User: A glutamate sits on a helix of HypA, a hydrogenase maturation factor from Eubacteriales, near a strand of alternating oily and charged residues. How does this nanobody meet that site?

Target: MHELGILSSMLKTLDQIMIDENLSSIEKVVLRVGEISGVVPAYIEECYPAAVYKTKYENMQLEMEVVPGIVRCNDCKKEFNAYLHDLKCPNCGSQDLFPLSGREFMIKEIIAC

Starting nanobody: QVQLVESGGGSVQAGGSLRLSCAASGNTRILRTMGWFRQGPGKEREGVASINIASGKTYYTDSVKGRFTISQDNAKNTIYLQMNSLKPEDTAMYFCAGSRRLPIFGRDPSSFDYWGRGTQVTVSS

In silico complex, binder last:
């Protein structure tokens, strides 16, 4: 499953951070997830328990900060939330859009012991 | 429970140098990250540099790389910002900040829990 692969990669990143920062555990990880990133928060939430099961992260909390998917229409220059408008300009119907924000998927911060 | 006090601000000609200090007091053992933010006239507060207290790893915003150096003296619970080759666009109120978290990507003010009152840096052309 695509979401399990994403979460597995995140855990490998956390493994390295724990080594670099000499951490004993991570209490919470905060992700930034853009609305037009291709990552769906609900699917991540569904897969998360399986991804951390029987790992050192089993009790780690997951928090997601959703970033609005804002674009500019290349044809009429209107800026709008692409997610709310199904990737179509509400002014002119164009699908030729330039992303301004909301493509992110990354670890924002962690809370550790 | 943590108090941060900045010093070292002032006025300098372009090309000059300044060194900022920030002393932390109170329950400082909870701090995992300390750093510097700045806010220029009409601008939002932006992260300048930070240091992870345990590892010593540093972060710099692109506009200051190669000119600014953050360092720490853990015995004094103090961080420093050495600012060299100063430019007029470096003019801002500089704030010391501390966090019990480890920011990973970028340095967003929302990731920092404790703030000093700020010290003014003015760079004249």
């Amino acid at each position: 499953m695509h979401e399990l692969g994403i979460l597995s990669s995140m855990l490998k990143t956390l493994d390295q951070i724990m080594i670099d920062e000499n951490l004993s555990s991570i209490e919470k990880v905060v992700l930034r997830v853009g609305e037009i990133s291709g990552v769906v928060p609900a699917y991540i939430e569904e897969c998360y328990p399986a991804a951390v099961y029987k790992t050192k992260y089993e009790n780690m909390q997951l928090e997601m900060e959703v970033v609005p998917g804002i674009v500019r229409c290349n044809d009429c220059k209107k800026e709008f939330n692409a997610y709310l408008h199904d990737l179509k300009c509400p002014n002119c119907g164009s699908q030729d859009l330039f992303p301004l924000s909301g493509r992110e998927f990354m670890i924002k911060e962690i809370i550790a012991c | 429970q943590v108090q941060l006090v900045e010093s070292g601000g002032g006025s300098v000609q372009a090309g000059g140098s300044l060194r900022l200090s920030c002393a932390a007091s109170g329950n400082t053992r909870i701090l995992r990250t300390m750093g510097w933010f700045r806010q220029g006239p009409g601008k939002e507060r932006e992260g300048v540099a930070s240091i992870n207290i345990a590892s010593g790893k540093t972060y710099y915003t692109d506009s200051v790389k190669g000119r600014f150096t953050i360092s720490q003296d853990n015995a004094k619970n103090t961080i420093y910002l050495q600012m060299n080759s100063l430019k007029p666009e470096d003019t801002a109120m500089y704030f010391c900040a501390g966090s019990r978290r480890l920011p990973i990507f970028g340095r967003d003010p929302s990731s920092f829990d404790y703030w000093g009152r700020g010290t003014q840096v003015t760079v004249s052309s």

Advisor: Its CDR2 meets that glutamate, the target's Glu21, while CDR3 pairs with the strand's backbone at the target's Lys108 and Ile110. Numbering is sequential along each chain. All structures and effects here are predictions, with no binding measurements behind them. Each mutant is compared with the reference, the best design so far.

User: In CDR3, binder Arg101 touches the target's Ile111 and salt-bridges Glu109, which binder Ser111 hydrogen-bonds. What do R101G and S111D do?

Advisor: The predicted effect is strongly negative, and no reliable pose emerges. Removing a positive charge and adding a negative one beside Glu109 probably causes repulsion.

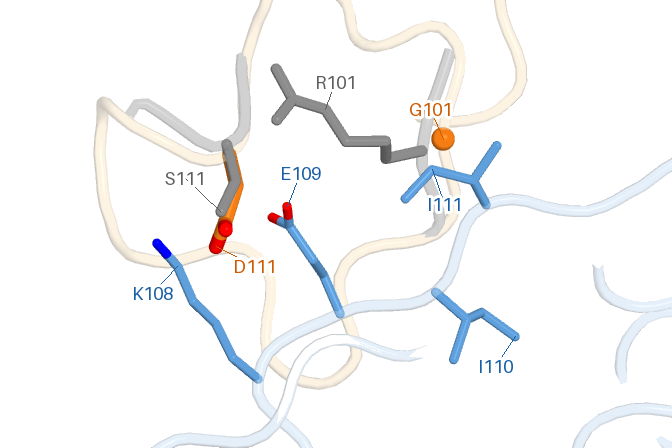
R101G and S111D, overlaid on the earlier pose by target residues Lys108 to Ile111, with old side chains gray, new ones orange and the target blue. In every panel, a dashed line is a polar contact in that particular model; a bond that most other predictions lack is treated as absent in the text.

User: Binder Ser55, in CDR2, hydrogen-bonds the target's Glu21. What about S55A with S111T, at the serine facing Glu109?

Advisor: This mutant is far inferior by the score. Its placement is uncertain, so either the lost hydroxyl or the added branch could be responsible.

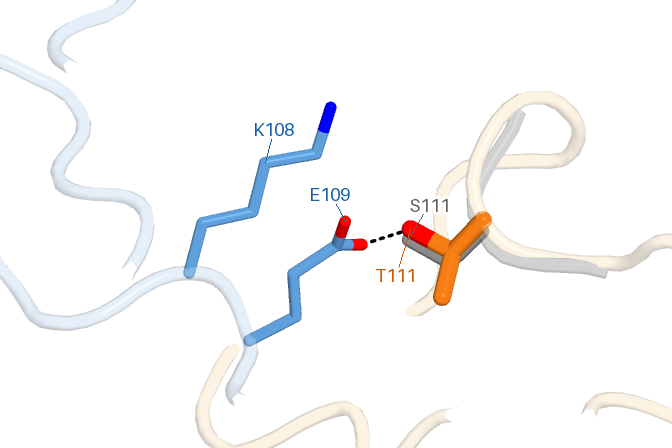
S111T by the target's Lys108 and Glu109.

User: Binder Arg32, in CDR1, touches the target's Ala112 and hydrogen-bonds its backbone. And R32V with S55N, next to Glu21?

Advisor: It is predicted to bind worse. Asn55 keeps the hydrogen bond, but Val32 makes no lasting contact, and binder Lys57 shifts from the target's Asp20 to Glu21. Valine may be too short.

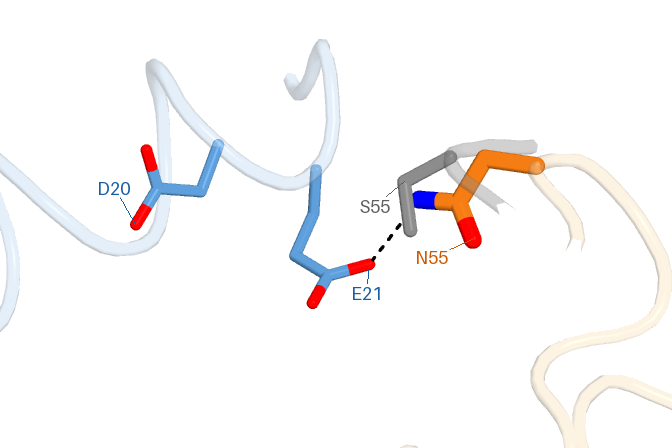
S55N by the target's Asp20 and Glu21.

User: Binder Leu102, in CDR3, lies against the target's Glu21, Leu23 and Ile110. What does L102V do?

Advisor: The swap is predicted to be neutral. Valine packs only against Glu21 but keeps the backbone hydrogen bond to Ile110. Binder Arg32 now reaches Leu23, perhaps compensating.

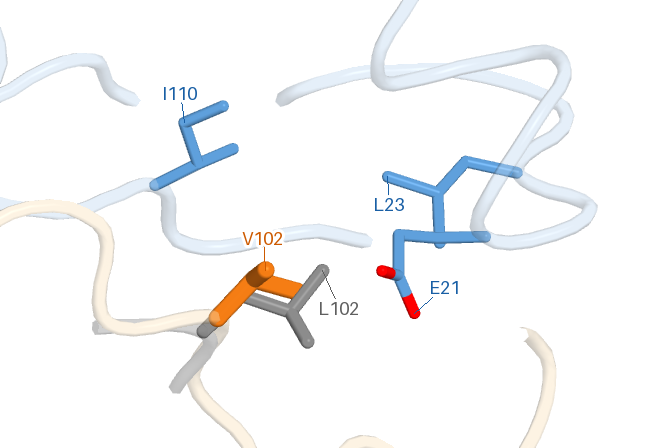
L102V among the target's Glu21, Leu23 and Ile110.

User: Binder Asn52, in CDR2, hydrogen-bonds the target's Glu21. How does N52R fare with L102I, at the same leucine?

Advisor: The pair is predicted to be beneficial and becomes the reference. Arg52 salt-bridges Glu21, Ile102 keeps leucine's contacts, and binder Ala54 joins in against Glu21, though Lys57 leaves Asp20. The charge pair plausibly helps, but the swaps aren't separated.

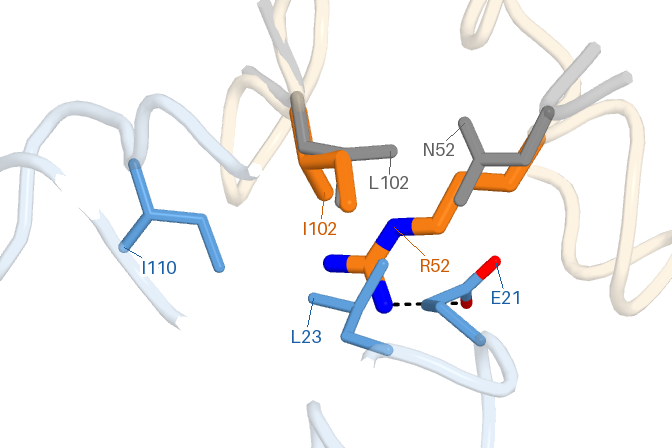
N52R and L102I by the target's Glu21, Leu23 and Ile110.

User: And A54K, at that alanine touching the target's Glu21?

Advisor: It is predicted to be tolerated, with no clear gain. Lysine rests against Glu21 without forming a salt bridge, so its charge apparently adds little.

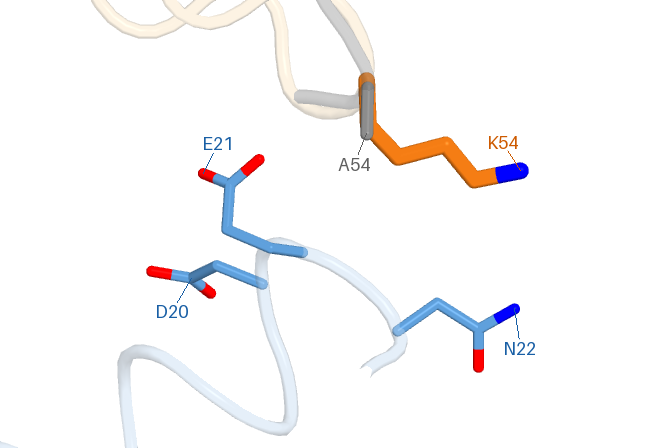
A54K by the target's Asp20, Glu21 and Asn22.

User: Binder Ser55 and Ser110 hydrogen-bond the target's Glu21 and Lys108, respectively. What about S55A with S110A?

Advisor: The predicted effect is negative. Ala55 touches the target's Asp20 and Ala110 has no stable partner. Losing one or both hydrogen bonds probably explains it.

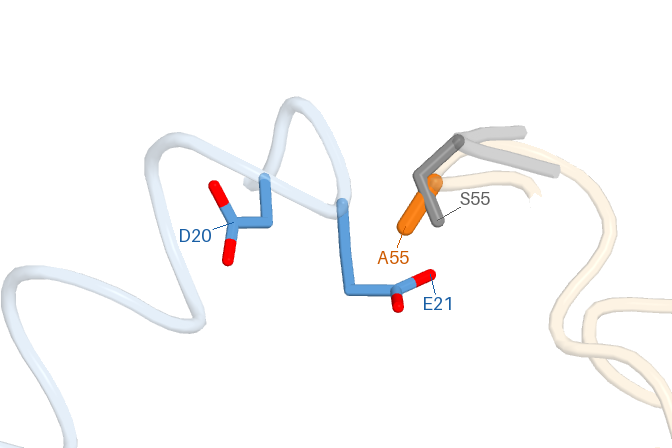
S55A by the target's Asp20 and Glu21.

User: What if A54S and I102V change two binder residues that touch the target's Glu21?

Advisor: That mutant is inferior by the score. Ser54 only grazes Glu21, and Val102 holds Ile110 but loses Glu21 and Leu23. Thinner packing may be the cause, though valine was tolerated earlier.

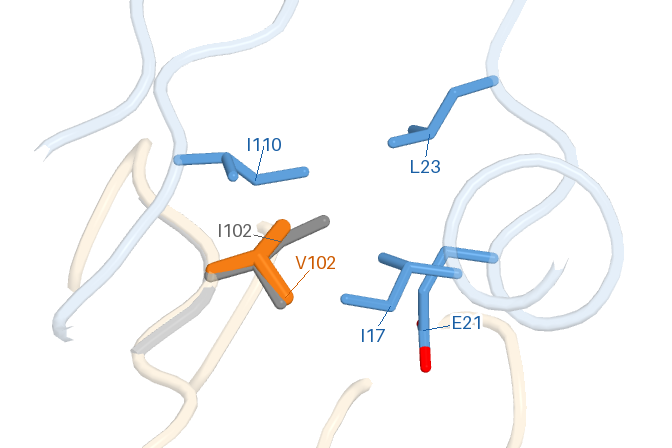
I102V among the target's Ile17, Glu21, Leu23 and Ile110.

User: Binder Arg52 salt-bridges the target's Glu21. What does R52I do?

Advisor: It is predicted to bind much worse. Isoleucine still touches Glu21 but cannot pair with its charge, suggesting that this position needs a polar partner for the carboxylate.

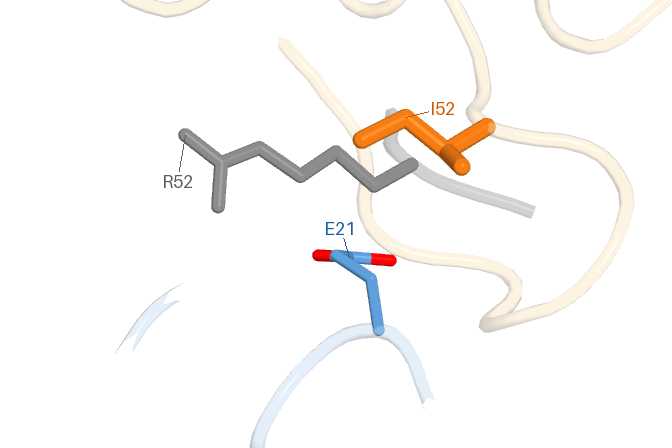
R52I by the target's Glu21.

User: And I102M, where isoleucine contacts the target's Glu21, Leu23 and Ile110?

Advisor: The swap is predicted to be highly deleterious. Methionine keeps the same partners, so the contacts don't explain it. A flexible, unbranched chain may fit less snugly.

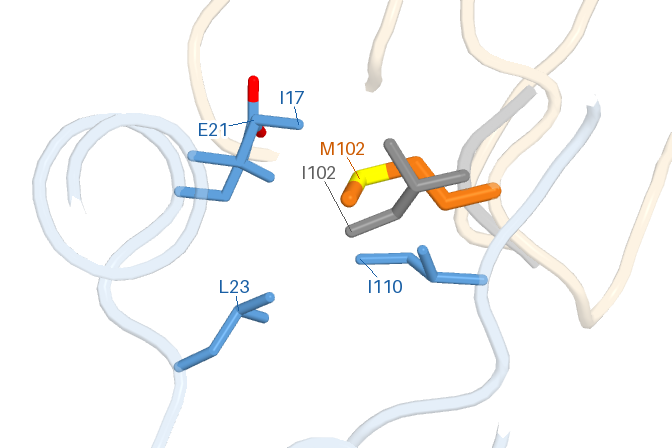
I102M among the target's Ile17, Glu21, Leu23 and Ile110.

User: What about S111W, at the binder serine bonded to the target's Glu109?

Advisor: It is predicted to be very damaging. No dependable pose is found, possibly because tryptophan is too bulky and removes the hydroxyl.

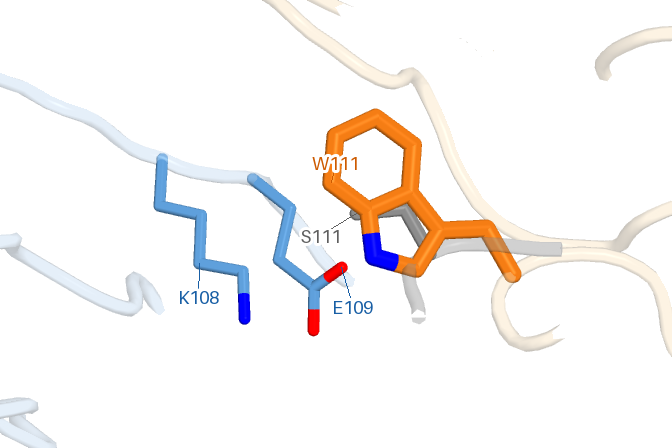
S111W by the target's Lys108 and Glu109.

User: How do R101S and S111V fare, replacing both of the binder's polar partners for the target's Glu109?

Advisor: Together they are far inferior by the score. Ser101 hydrogen-bonds Glu109, and Val111 touches it and the target's Lys108. That seems a poor substitute for a salt bridge plus a hydrogen bond.

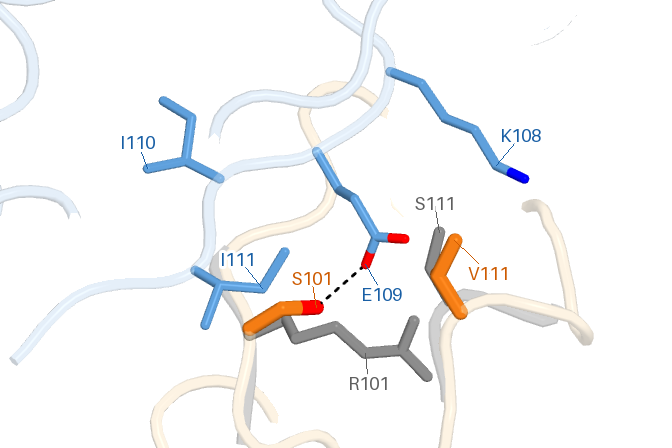
R101S and S111V along target residues Lys108 to Ile111.

User: Binder Ile104 packs against the target's Ile107 and Lys108, pairing with the latter's backbone. And I104S with R101Y, at the arginine bridging Glu109?

Advisor: The predicted effect is sharply negative, with no trustworthy pose. The mutant gives up both an oily side chain and a charge, and either might matter.

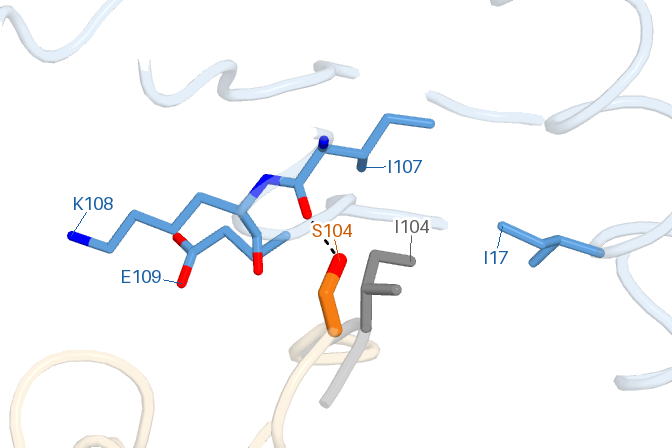
I104S by the target's Ile17, Ile107, Lys108 and Glu109.

User: Binder Asp108, in CDR3, salt-bridges the target's Arg32. What does D108S do?

Advisor: By the score, it is about level. Serine makes no lasting contact, but binder Lys57 regains its bridge to the target's Asp20, which may offset the loss.

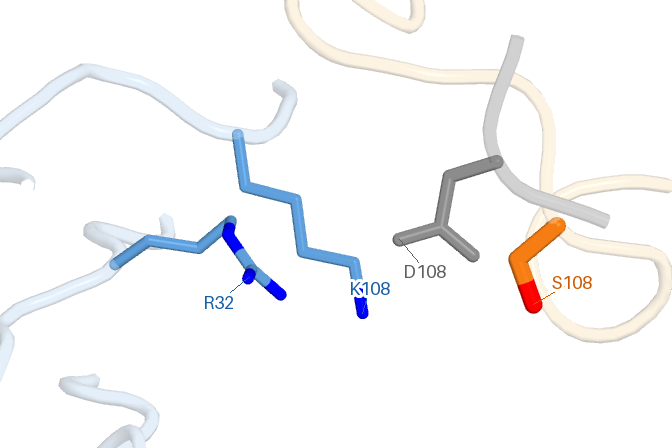
D108S by the target's Arg32 and Lys108.

User: Binder Arg32 now only brushes the target's Leu23, Ala112 and Cys113, while binder Phe105 rests on Met106. What about R32H with F105H?

Advisor: This mutant is predicted to bind far worse. His32 grazes Leu23 and His105 hardly reaches Met106. Weaker packing on the methionine may contribute, but neither swap is isolated.

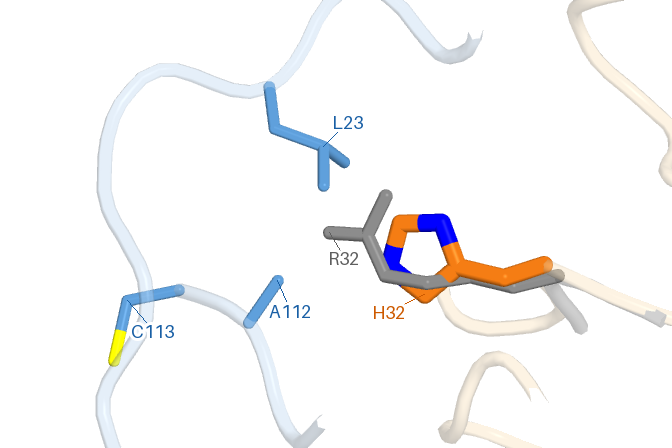
R32H by the target's Leu23, Ala112 and Cys113.

User: Binder Lys57 has no steady partner here. How does K57F fare with F105E, again at the target's Met106?

Advisor: The pair is predicted to be advantageous and is carried forward. Glu105 still touches Met106, Phe57 makes no consistent contact, and binder Asp108 meets the target's Lys108. These contacts don't clearly explain the gain, though glutamate may suit the nearby target Arg32.

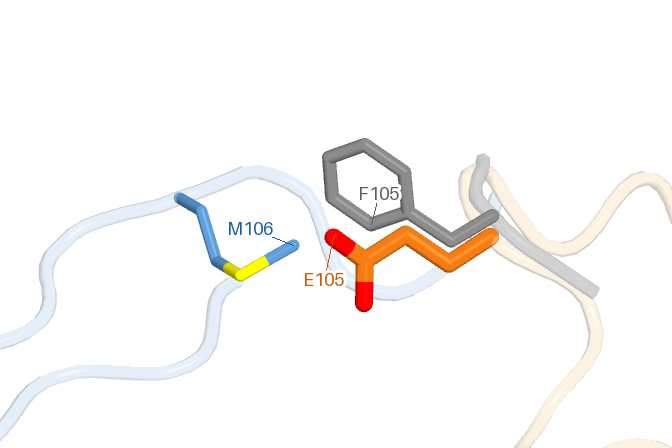
F105E by the target's Met106.

User: And R101M alone, where arginine bridges the target's Glu109 and touches Ile111?

Advisor: A large negative effect is predicted. Methionine packs against both residues but forms no salt bridge, which points to the charge as the important feature.

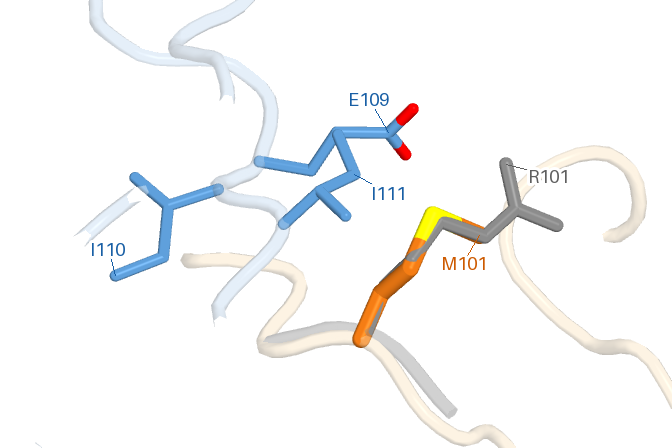
R101M by the target's Glu109, Ile110 and Ile111.

User: Binder Pro103, in CDR3, skims the target's Lys108 and Glu109. What does P103L do?

Advisor: It is superior by the score and becomes the reference. Leucine packs against Glu109, binder Ile104 reaches the target's Met106, and binder Glu105 takes over from Asp108 in bridging the target's Arg32. Removing proline's constraint may let the loop settle, despite some lost hydrogen bonds.

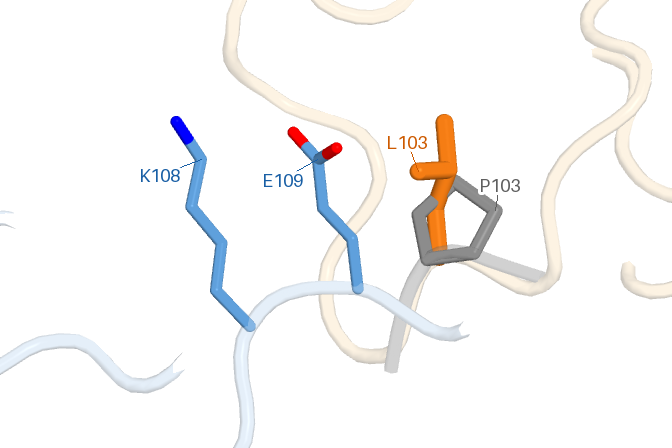
P103L by the target's Lys108 and Glu109.

User: Binder Ser55 touches the target's Asp20 and bonds to Glu21, while Ile102 contacts Glu21, Leu23 and Ile110. What about S55G with I102L?

Advisor: The combination is predicted to be strongly deleterious. Gly55 bonds to Glu21 through its backbone but leaves Asp20, and Leu102 loses Leu23. Either loss of packing could be to blame.

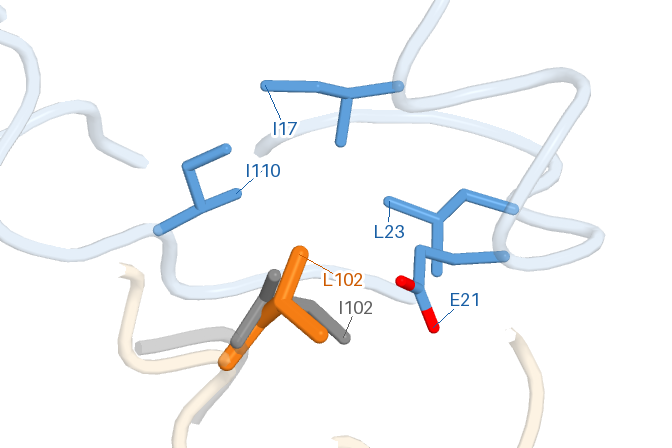
I102L among the target's Ile17, Glu21, Leu23 and Ile110.

User: Which design comes out best overall?

Advisor: The one carrying N52R, K57F, L102I, P103L and F105E. It is far superior to the start by the score, with a confidently modelled interface.

Final nanobody: QVQLVESGGGSVQAGGSLRLSCAASGNTRILRTMGWFRQGPGKEREGVASIRIASGFTYYTDSVKGRFTISQDNAKNTIYLQMNSLKPEDTAMYFCAGSRRILIEGRDPSSFDYWGRGTQVTVSS

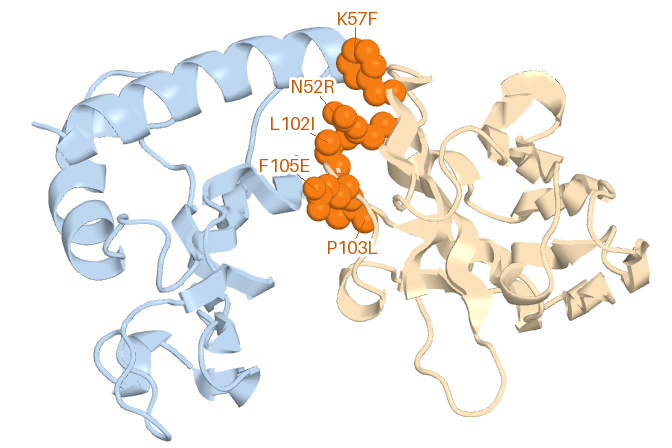
The final complex, with the target pale blue, the binder pale orange and the changed side chains as orange spheres.

User: What does this target want from a binder?

Advisor: The predictions favor an arginine for each of two target glutamates: binder Arg52 for Glu21 and Arg101 for Glu109. Serines at binder positions 55 and 111 add hydrogen bonds to the same pair.

Between helix and strand, they favor a branched oily residue at binder position 102, with isoleucine in the best design. That residue and binder Ile104 pair with the target strand's backbone, and leucine is preferred to proline between them. Binder Glu105 complements the target's Arg32, though its benefit is never isolated.

The predictions argue against uncharged replacements for either arginine, methionine at binder position 102 and bulk at 111. Every mutant that replaces binder Ser55 or Arg32 also scores lower, but always alongside another swap.